# Substitutions in a minibinder against biotin carboxyl carrier protein

The target is the biotin carboxyl carrier protein of acetyl-CoA carboxylase from Deferribacterales, possibly just one domain of it.

Target sequence: MDLKVIKELVKLIDKSNITEFEYESDTERIYLSKNVEVNVVPNQSASQPVVMQPSEINTKQESDSGEQISSDNAESTKDSNYVEIKSPIVGTFYEAPAPGAEPFVKEGDTVKKGQTLCIIEAMKIMNEIEAEFDCKIIKKVGQNAKPVEYGETIFIVEPL

The binder is a two-helix miniprotein of 63 residues.

Starting sequence: GDEEKKRIKRYLLRILWRYYMKKMRKIRKKIENADDPEEKERLMEEYRELRREYFELAYLILN

The predicted pose of the binder on its target:
């Protein structure tokens, strides 16, 4: 994790109504809090906010739920190895997490199971569409800000 | 350089995205389970507020 990213995160949270922020990924854990002032410890010779340290990455033993994908079904049919990912709902396709942001994925990208591919927004509810398996993005069929129907193909991928 | 700034913005936006989506998913689940129309409407308003906050912060990151 880059220290500059942490500094920008602190600035952003300071401008927001967030009083406690917690983020955890496979490799990183971040915790920030604004309620340090309640303690009022002036004998600490620091009036600067020392609440932010890009400090130790705590290796926490979570229950390992990583089931290995045992595929004892190795079929030799190679010509049609592509899988279509279809919209599970009617809504509007968005390729990026926000207007002006880079897309979640691009054609040719390799993605891991659980990685967000797009959003389908219905009735102002945002629904993430995640990769169900490790794959390579062959084609992004869905078009940003365009409607999609239930069962409409939004990505074509190649399983890895 | 410009590429490093883009990478920082992308990473920061990803962090923010996951934070807000986690909270919004919890509220969506409560909306699905709510029987009282007044409670459901209150939960929907809370969802919209989080959505608004997210996009405001995302705009700040990108600009």
């Amino acid at each position: 994790m880059d220290l500059k990213v942490i500094k920008e995160l602190v600035k952003l949270i300071d401008k927001s109504n967030i009083t406690e922020f917690e983020y955890e990924s496979d490799t990183e854990r971040i915790y920030l809090s604004k309620n340090v002032e309640v303690n009022v410890v002036p004998n600490q010779s620091a009036s600067q906010p020392v609440v932010m340290q890009p400090s130790e990455i705590n290796t926490k033993q979570e229950s390992d739920s990583g089931e290995q994908i045992s595929s004892d079904n190795a079929e030799s049919t190679k010509d049609s190895n592509y899988v279509e990912i279809k919209s599970p709902i009617v809504g509007t396709f968005y390729e990026a997490p926000a207007p002006g942001a880079e897309p979640f994925v691009k054609e040719g990208d390799t993605v891991k199971k659980g990685q967000t591919l797009c959003i389908i927004e219905a009735m102002k509810i945002m629904n993430e569409i995640e990769a169900e398996f490790d794959c390579k993005i062959i084609k992004k069929v869905g078009q940003n800000a365009k409607p999609v129907e239930y069962g409409e193909t939004i990505f074509i991928v190649e399983p890895l | 350089g410009d590429e490093e700034k883009k990478r920082i913005k992308r990473y920061l936006l990803r962090i923010l995205w996951r934070y807000y989506m986690k909270k919004m998913r919890k509220i969506r689940k409560k909306i699905e389970n709510a029987d009282d129309p007044e409670e459901k409407e209150r939960l929907m308003e809370e969802y919209r507020e989080l959505r608004r906050e997210y996009f405001e912060l995302a705009y700040l990151i990108l600009n």

The site spans two regions of the target. One is the N-terminal helix, bearing Val5, Leu9 and Leu12, with a nearby strand carrying Phe21 and Tyr23. The other includes the loop from Pro97 to Phe104 and the stretch from Ile119 to Glu128.

Every structure here is predicted, and every verdict on binding comes from scoring a modelled interface rather than from measurement. Each step alters the working design, the best so far, and is compared with it.

## Step 1: W17Y

W17Y is predicted to boost binding. In the binder's first helix, Trp17 packs against target Pro97, Phe104, Ile119, Met126 and Glu128, and hydrogen-bonds to Glu128. Tyrosine keeps that bond and the packing on Pro97, Phe104 and Ile119. Binder Arg51 now reaches target Met126 and binder Leu62 meets target Gly100, while binder Leu13 leaves target Pro97. The smaller ring may let its neighbours settle more closely. This variant becomes the working design.

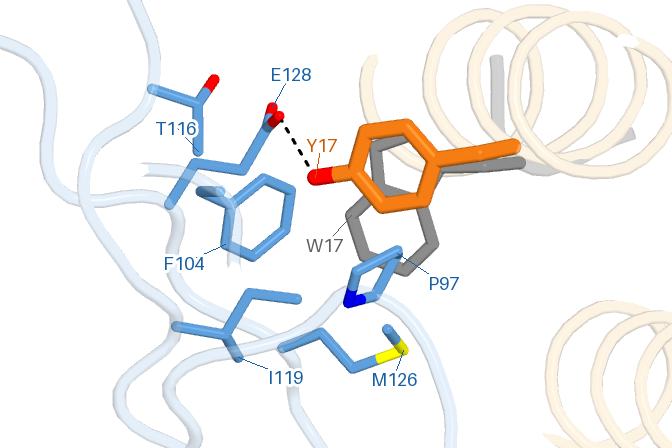
W17Y beside target Pro97, Phe104, Ile119, Met126 and Glu128, with the old side chain gray, the new one orange and target residues blue. Throughout, dashed lines are the polar contacts of just the one model drawn; the text counts only contacts that most of the models share.

## Step 2: R10I + L16P

R10I + L16P is far inferior by the score, and no reliable pose emerges. Isoleucine cannot reproduce the salt bridge from binder Arg10 to target Glu102. Proline replaces binder Leu16, which rests on target Leu12, and lacks the backbone NH that a helix needs. A disrupted first helix is plausible, though neither substitution is tested alone. Both are dropped.

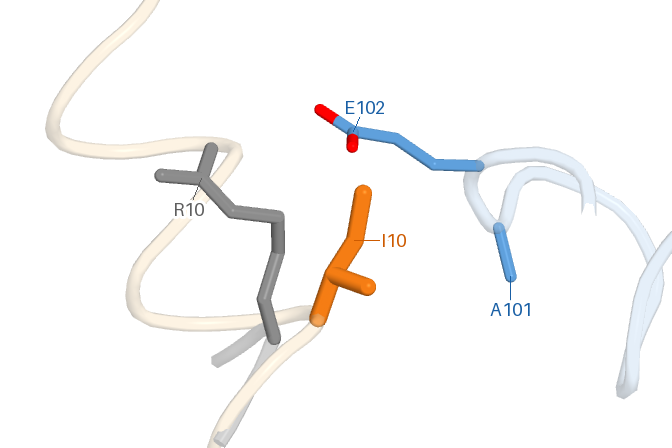
R10I near target Ala101 and Glu102, with the variant laid onto the earlier design's pose.

## Step 3: R14S + R18Y + R28Q + Y47M

Predicted binding diminishes sharply with R14S + R18Y + R28Q + Y47M, and the binder cannot be placed with confidence. Binder Arg14 has no steady contact at this stage, but binder Arg18 hydrogen-bonds to target Tyr23. Binder Arg28 and Tyr47 both pack on target Ile125 and bond to the Met126 backbone, with Arg28 also reaching target Asn127. Too many contacts are disturbed to single out a cause. The working design stays.

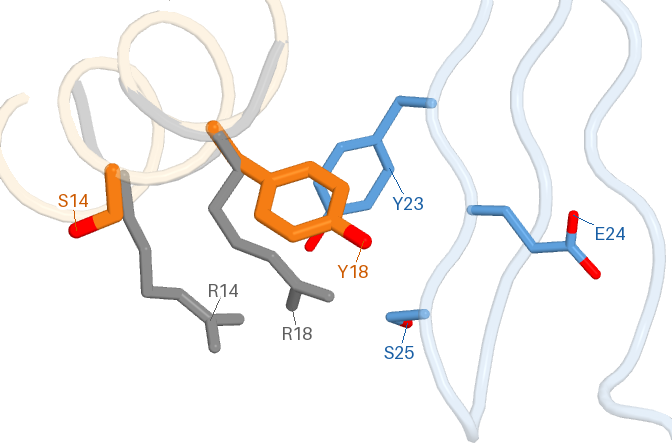
R18Y and R14S near target Tyr23, Glu24 and Ser25, with the variant overlaid on the earlier design's pose.

## Step 4: R10Q + R48Q

The pair R10Q + R48Q is superior by the score. Binder Gln10 trades the salt bridge with target Glu102 for hydrogen bonds to the Gly100 and Glu102 backbone, and packs on Ala101 and Glu102. In the second helix, binder Gln48 bonds to the target Lys124 backbone, where arginine had no lasting partner.

Binder Leu13 also gains target Ala101, and binder Arg14 engages target Pro103 and Phe104, while binder Leu60 loses target Leu12. Glutamine's amide seems well suited to exposed loop backbone, but the gain belongs to the pair. Both are carried forward.

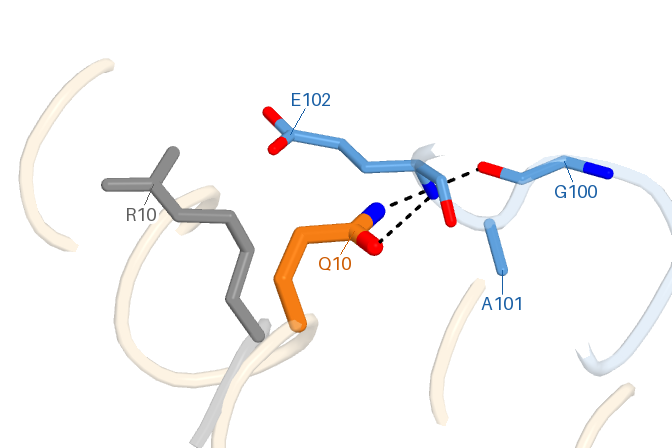
R10Q beside target Gly100, Ala101 and Glu102.

## Step 5: Q48F + R51E

Q48F + R51E is predicted to diminish binding. Binder Phe48 packs on target Lys124 and Ile125 but cannot keep glutamine's backbone hydrogen bond. At binder position 51, a salt bridge to target Glu121 gives way to two negative charges close together. Binder Ile15 also loses target Met1. Repulsion and the missing polar contacts probably outweigh the new packing, and the pair is set aside.

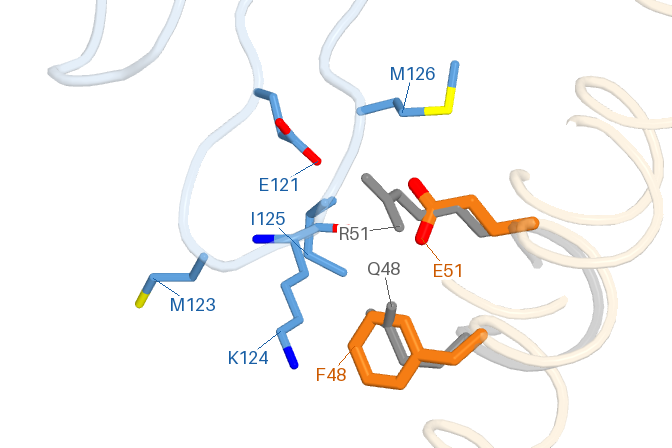
R51E and Q48F near target Glu121, Lys124, Ile125 and Met126.

## Step 6: R51Q

On its own, R51Q is inferior by the score. Binder Gln51 still touches target Met126 but loses the Glu121 salt bridge and the Lys124 packing. Elsewhere, binder Arg14 releases target Pro103 and Phe104, and binder Ile15 leaves target Met1. Since a neutral residue also falls short, position 51 appears to benefit from positive charge. Arg51 stays in the working design.

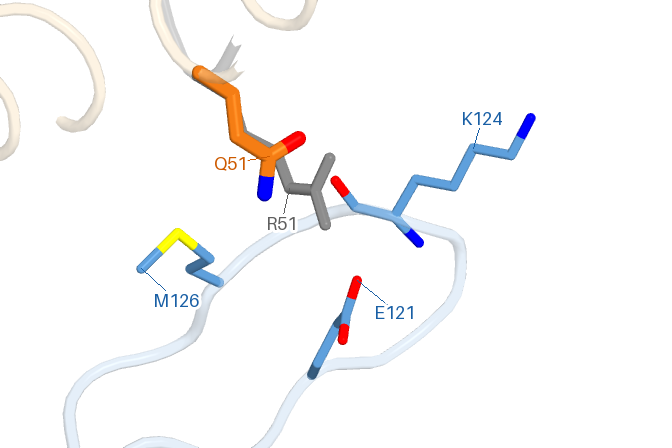
R51Q beside target Glu121, Lys124 and Met126.

## Step 7: K5L + L12I + R25V + R51K

Together, K5L + L12I + R25V + R51K are predicted to boost binding. Binder Lys51 preserves the salt bridge to target Glu121 and the Met126 packing, and adds a hydrogen bond to the Lys124 backbone. Binder Gln48 now packs on that lysine too. Binder Ile12 shifts along the target helix, keeping Glu8 and exchanging Leu9 and Leu12 for Val5.

Binder Val25 gives up a salt bridge to target Glu128, binder Arg18 loses its bond to target Tyr23, and binder position 5 remains without a steady contact. Lys51 fits the apparent preference for positive charge, but no substitution can be credited separately. All four enter the working design.

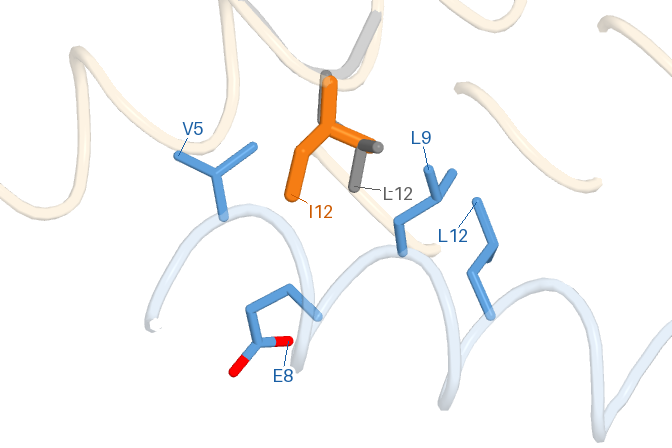
L12I against target Val5, Glu8, Leu9 and Leu12.

## Step 8: Y47W + I61W

With Y47W + I61W, the design is far inferior by the score. Binder Trp47 packs on target Ile125 and Met126 but loses tyrosine's hydrogen bond to the Met126 backbone. Binder Trp61 keeps target Leu12 and adds Glu8. Meanwhile, binder Gln48 loses its bond to target Lys124, and binder Leu13 parts from target Ala98. The added bulk may hold the binder away from its backbone partners. Neither substitution is kept.

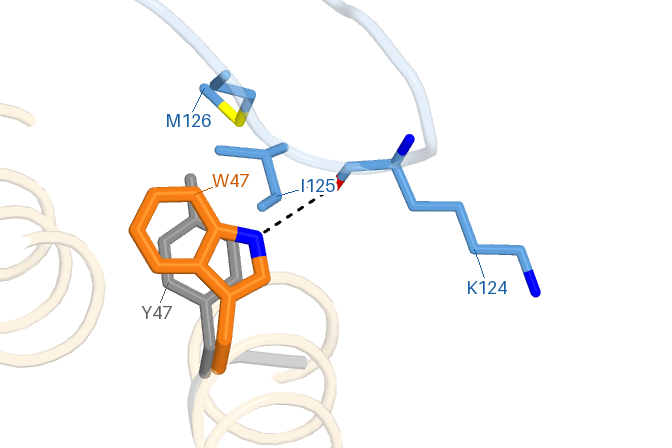
Y47W near target Lys124, Ile125 and Met126.

## Step 9: R28N + E53Q

R28N + E53Q leaves predicted binding about the same. Binder Asn28 only grazes target Ile125 and loses arginine's hydrogen bonds to Met126 and Asn127. Binder Gln53 gives up a faint contact with target Ile18. Arg28 therefore seems to contribute less than its contacts suggest. The working design is unchanged.

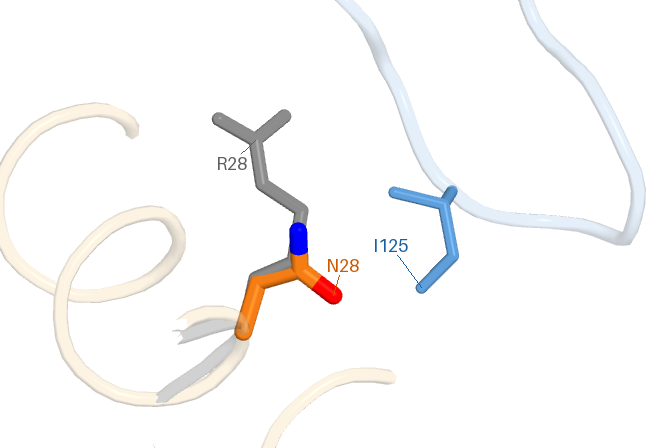
R28N near target Ile125, with the old binder laid onto the new pose.

## Step 10: R14E + Y54K

A large drop in predicted binding follows R14E + Y54K, and the pose becomes uncertain. Binder Arg14 donates hydrogen bonds to the backbone of target Glu102 and Pro103, which glutamate cannot do, and the new acid may repel Glu102. Binder Tyr54 packs on target Pro97 and Ala98 and bonds to the Pro97 backbone, a fit that flexible lysine is unlikely to match. Either loss could matter, and both substitutions are discarded.

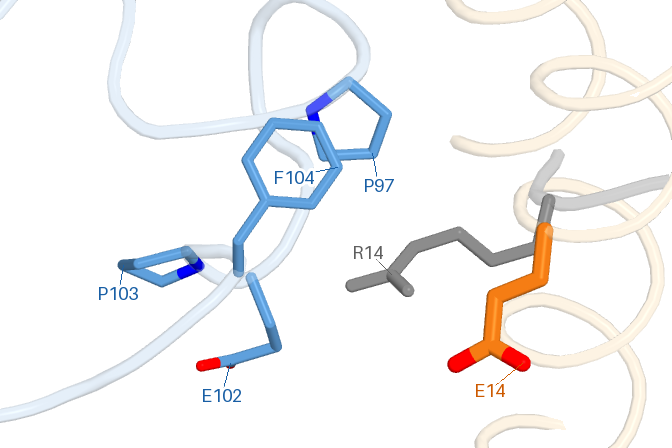
R14E near target Pro97, Glu102, Pro103 and Phe104.

## Step 11: K6E

K6E is neither superior nor inferior by the score. Binder position 6 makes no steady target contact as lysine or glutamate, which probably explains why reversing its charge matters so little. Lys6 is retained.

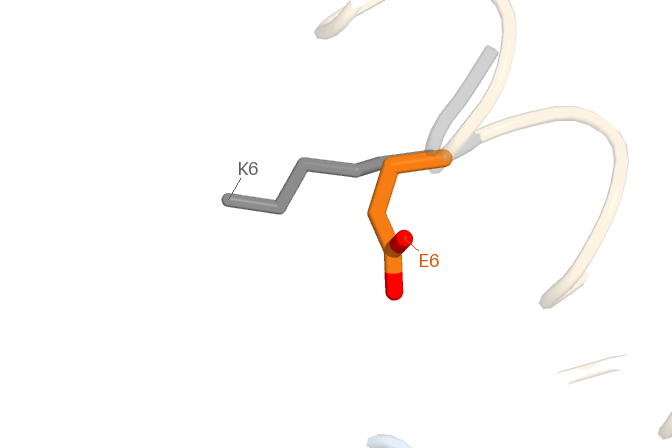
K6E, with no target residue close enough to be drawn.

## Step 12: Y11R

Predicted binding holds roughly level with Y11R. Binder Tyr11 packs on target Met1 and Val5 and hydrogen-bonds to target Glu28. Arginine keeps Val5, loses Met1 and forms a salt bridge with Glu28. The charge pair may offset the lost packing. The working design keeps Tyr11.

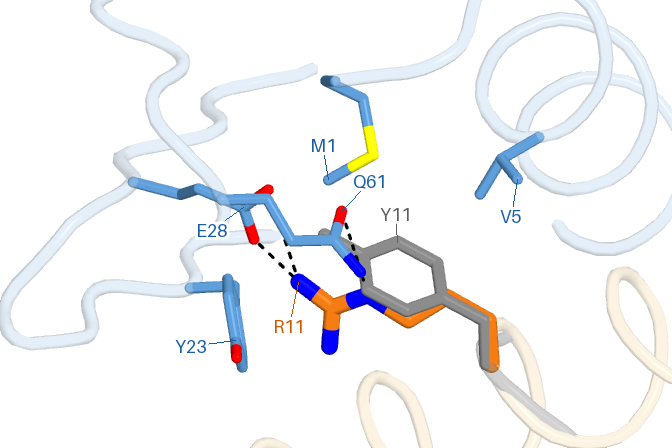
Y11R beside target Met1, Val5, Tyr23 and Glu28.

## Step 13: Y17W + M44K + Y47Q + L57E

The combination Y17W + M44K + Y47Q + L57E is predicted to diminish binding greatly, leaving no dependable pose. It reverses step 1 and replaces binder Met44 and Tyr47, both resting on target Ile125, with more polar residues. It also puts a charge where binder Leu57 meets target Leu12, Ser16 and Ile18. The starting design docks with Trp17, so the damage to hydrophobic packing is the likelier cause. None is adopted.

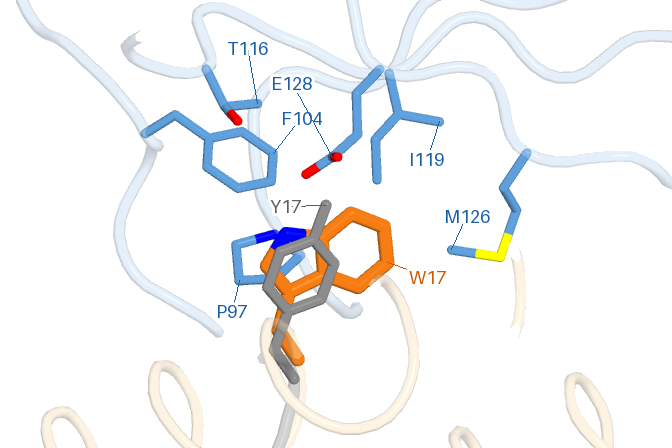
Y17W near target Pro97, Phe104, Ile119 and Glu128, with the variant placed on the earlier design's pose.

## Step 14: I27V + R28Q + R52A + Y59A

By the score, I27V + R28Q + R52A + Y59A is comparable to the working design. Binder positions 27, 52 and 59 have no steady target contact before or after. Binder Gln28 stays on target Ile125 but drops the bonds to Met126 and Asn127. As in step 9, those bonds look dispensable, which suggests that R28Q alone does not explain step 3. The working design stands.

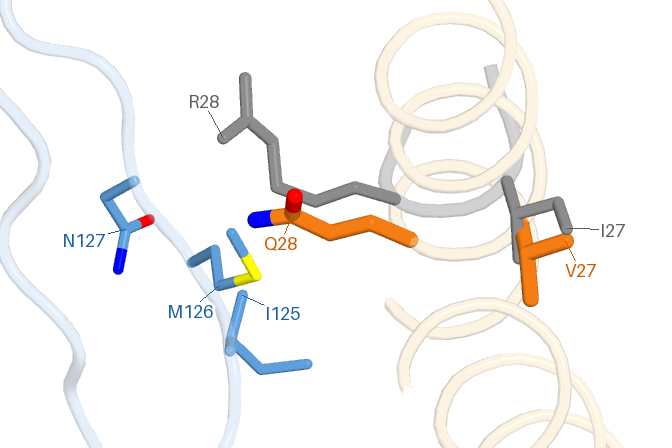
R28Q and I27V near target Ile125, Met126 and Asn127.

## Step 15: Y47W

Y47W alone is predicted to diminish binding severely. Binder Trp47 still packs on target Ile125, but the hydrogen bond to the Met126 backbone disappears, and binder Arg28 loses its packing on Ile125. This substitution could thus account for step 8 without I61W. Tyrosine's size and hydroxyl placement appear to suit this strand, and Tyr47 stays.

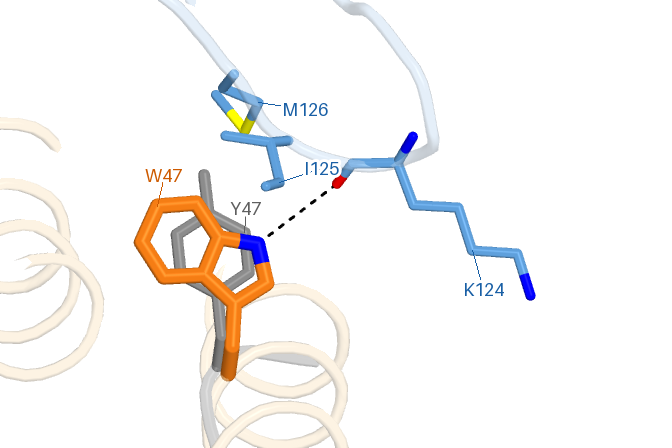
Y47W beside target Lys124, Ile125 and Met126.

## Step 16: I15L

I15L makes no clear difference to predicted binding. Binder Ile15 packs on target Phe21 and Tyr23, whereas leucine touches only Tyr23. The aromatic patch seems to tolerate a different branching pattern. Ile15 is kept.

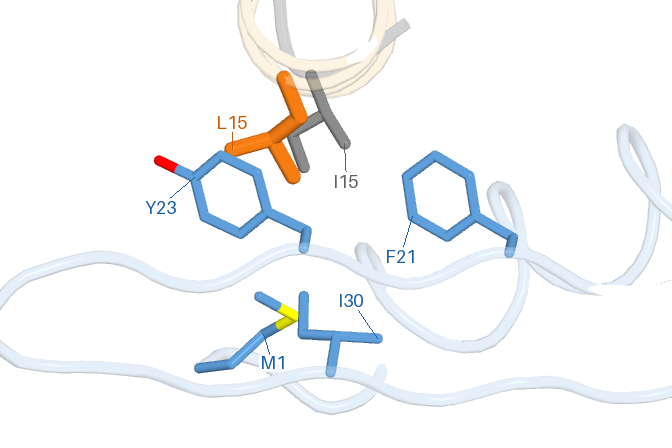
I15L near target Met1, Phe21, Tyr23 and Ile30.

## Step 17: I15V

The I15V variant is on a par with the working design by the score. Binder Val15 is smaller but still reaches target Phe21 and Tyr23. A branched hydrophobic side chain appears sufficient here, whatever its exact shape. Ile15 remains.

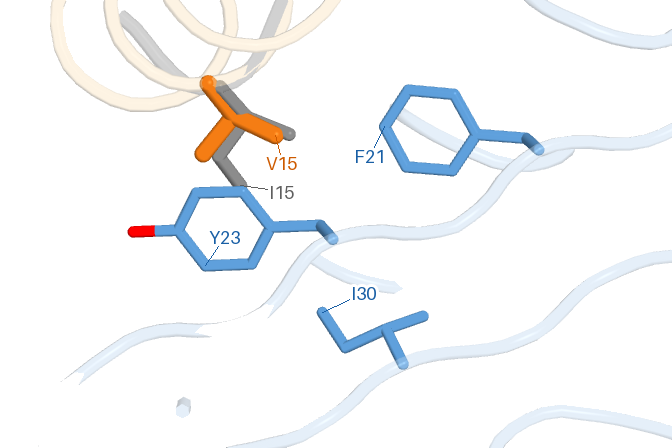
I15V beside target Phe21, Tyr23 and Ile30.

## Step 18: Q10F + Y11H + R18Q + I61P

Q10F + Y11H + R18Q + I61P proves far inferior by the score, with no trustworthy placement of the binder. Binder Phe10 cannot make glutamine's bonds to the target Gly100 and Glu102 backbone, and binder His11 may not reach target Glu28. Proline could distort the end of the second helix, where binder Ile61 meets target Leu12. Binder Arg18 has no steady contact to lose. The effects cannot be separated, and all four are dropped.

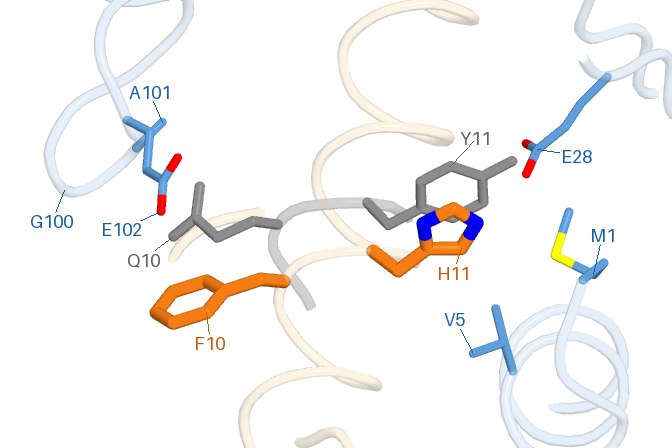
Y11H and Q10F near target Met1, Val5, Glu28, Gly100 and Glu102.

## The final design

The best design overall comes from step 7 and carries K5L + R10Q + L12I + W17Y + R25V + R48Q + R51K. It is far superior to the start by the score, and its interface is predicted with confidence.

Final sequence: GDEELKRIKQYILRILYRYYMKKMVKIRKKIENADDPEEKERLMEEYQELKREYFELAYLILN

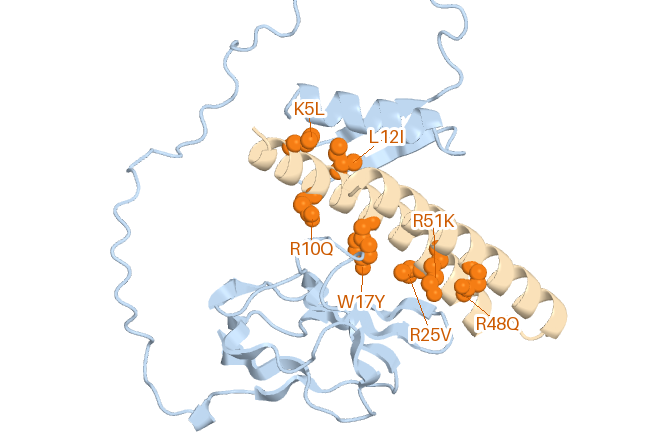
The whole final complex, with the target pale blue, the binder pale orange and side chains that differ from the start shown as orange spheres.

## What this target wants from a binder

The predictions favor tyrosine over tryptophan at binder position 17, between target Pro97, Phe104 and Glu128, and at position 47, against target Ile125 and the Met126 backbone. They favor a positive side chain at binder position 51, facing target Glu121. These preferences have support from single substitutions.

Evidence from combined substitutions favors hydrogen-bond donors along the target's exposed backbone: binder Gln10, Arg14 and Tyr54 on the Pro97 to Pro103 loop, and Gln48 at target Lys124. It also supports keeping binder Leu16, Leu57 and Ile61 hydrophobic against target Leu12, and binder Met44 against target Ile125.

Other binder positions look more forgiving. Position 15 accepts isoleucine, leucine or valine, position 11 accepts tyrosine or arginine, and positions 6, 27, 28, 52, 53 and 59 tolerate change. The predictions argue against tryptophan at 47 and against losing the positive charge at 51. Less directly, they warn against proline in either helix and against acids facing the target's glutamates or hydrophobic patches.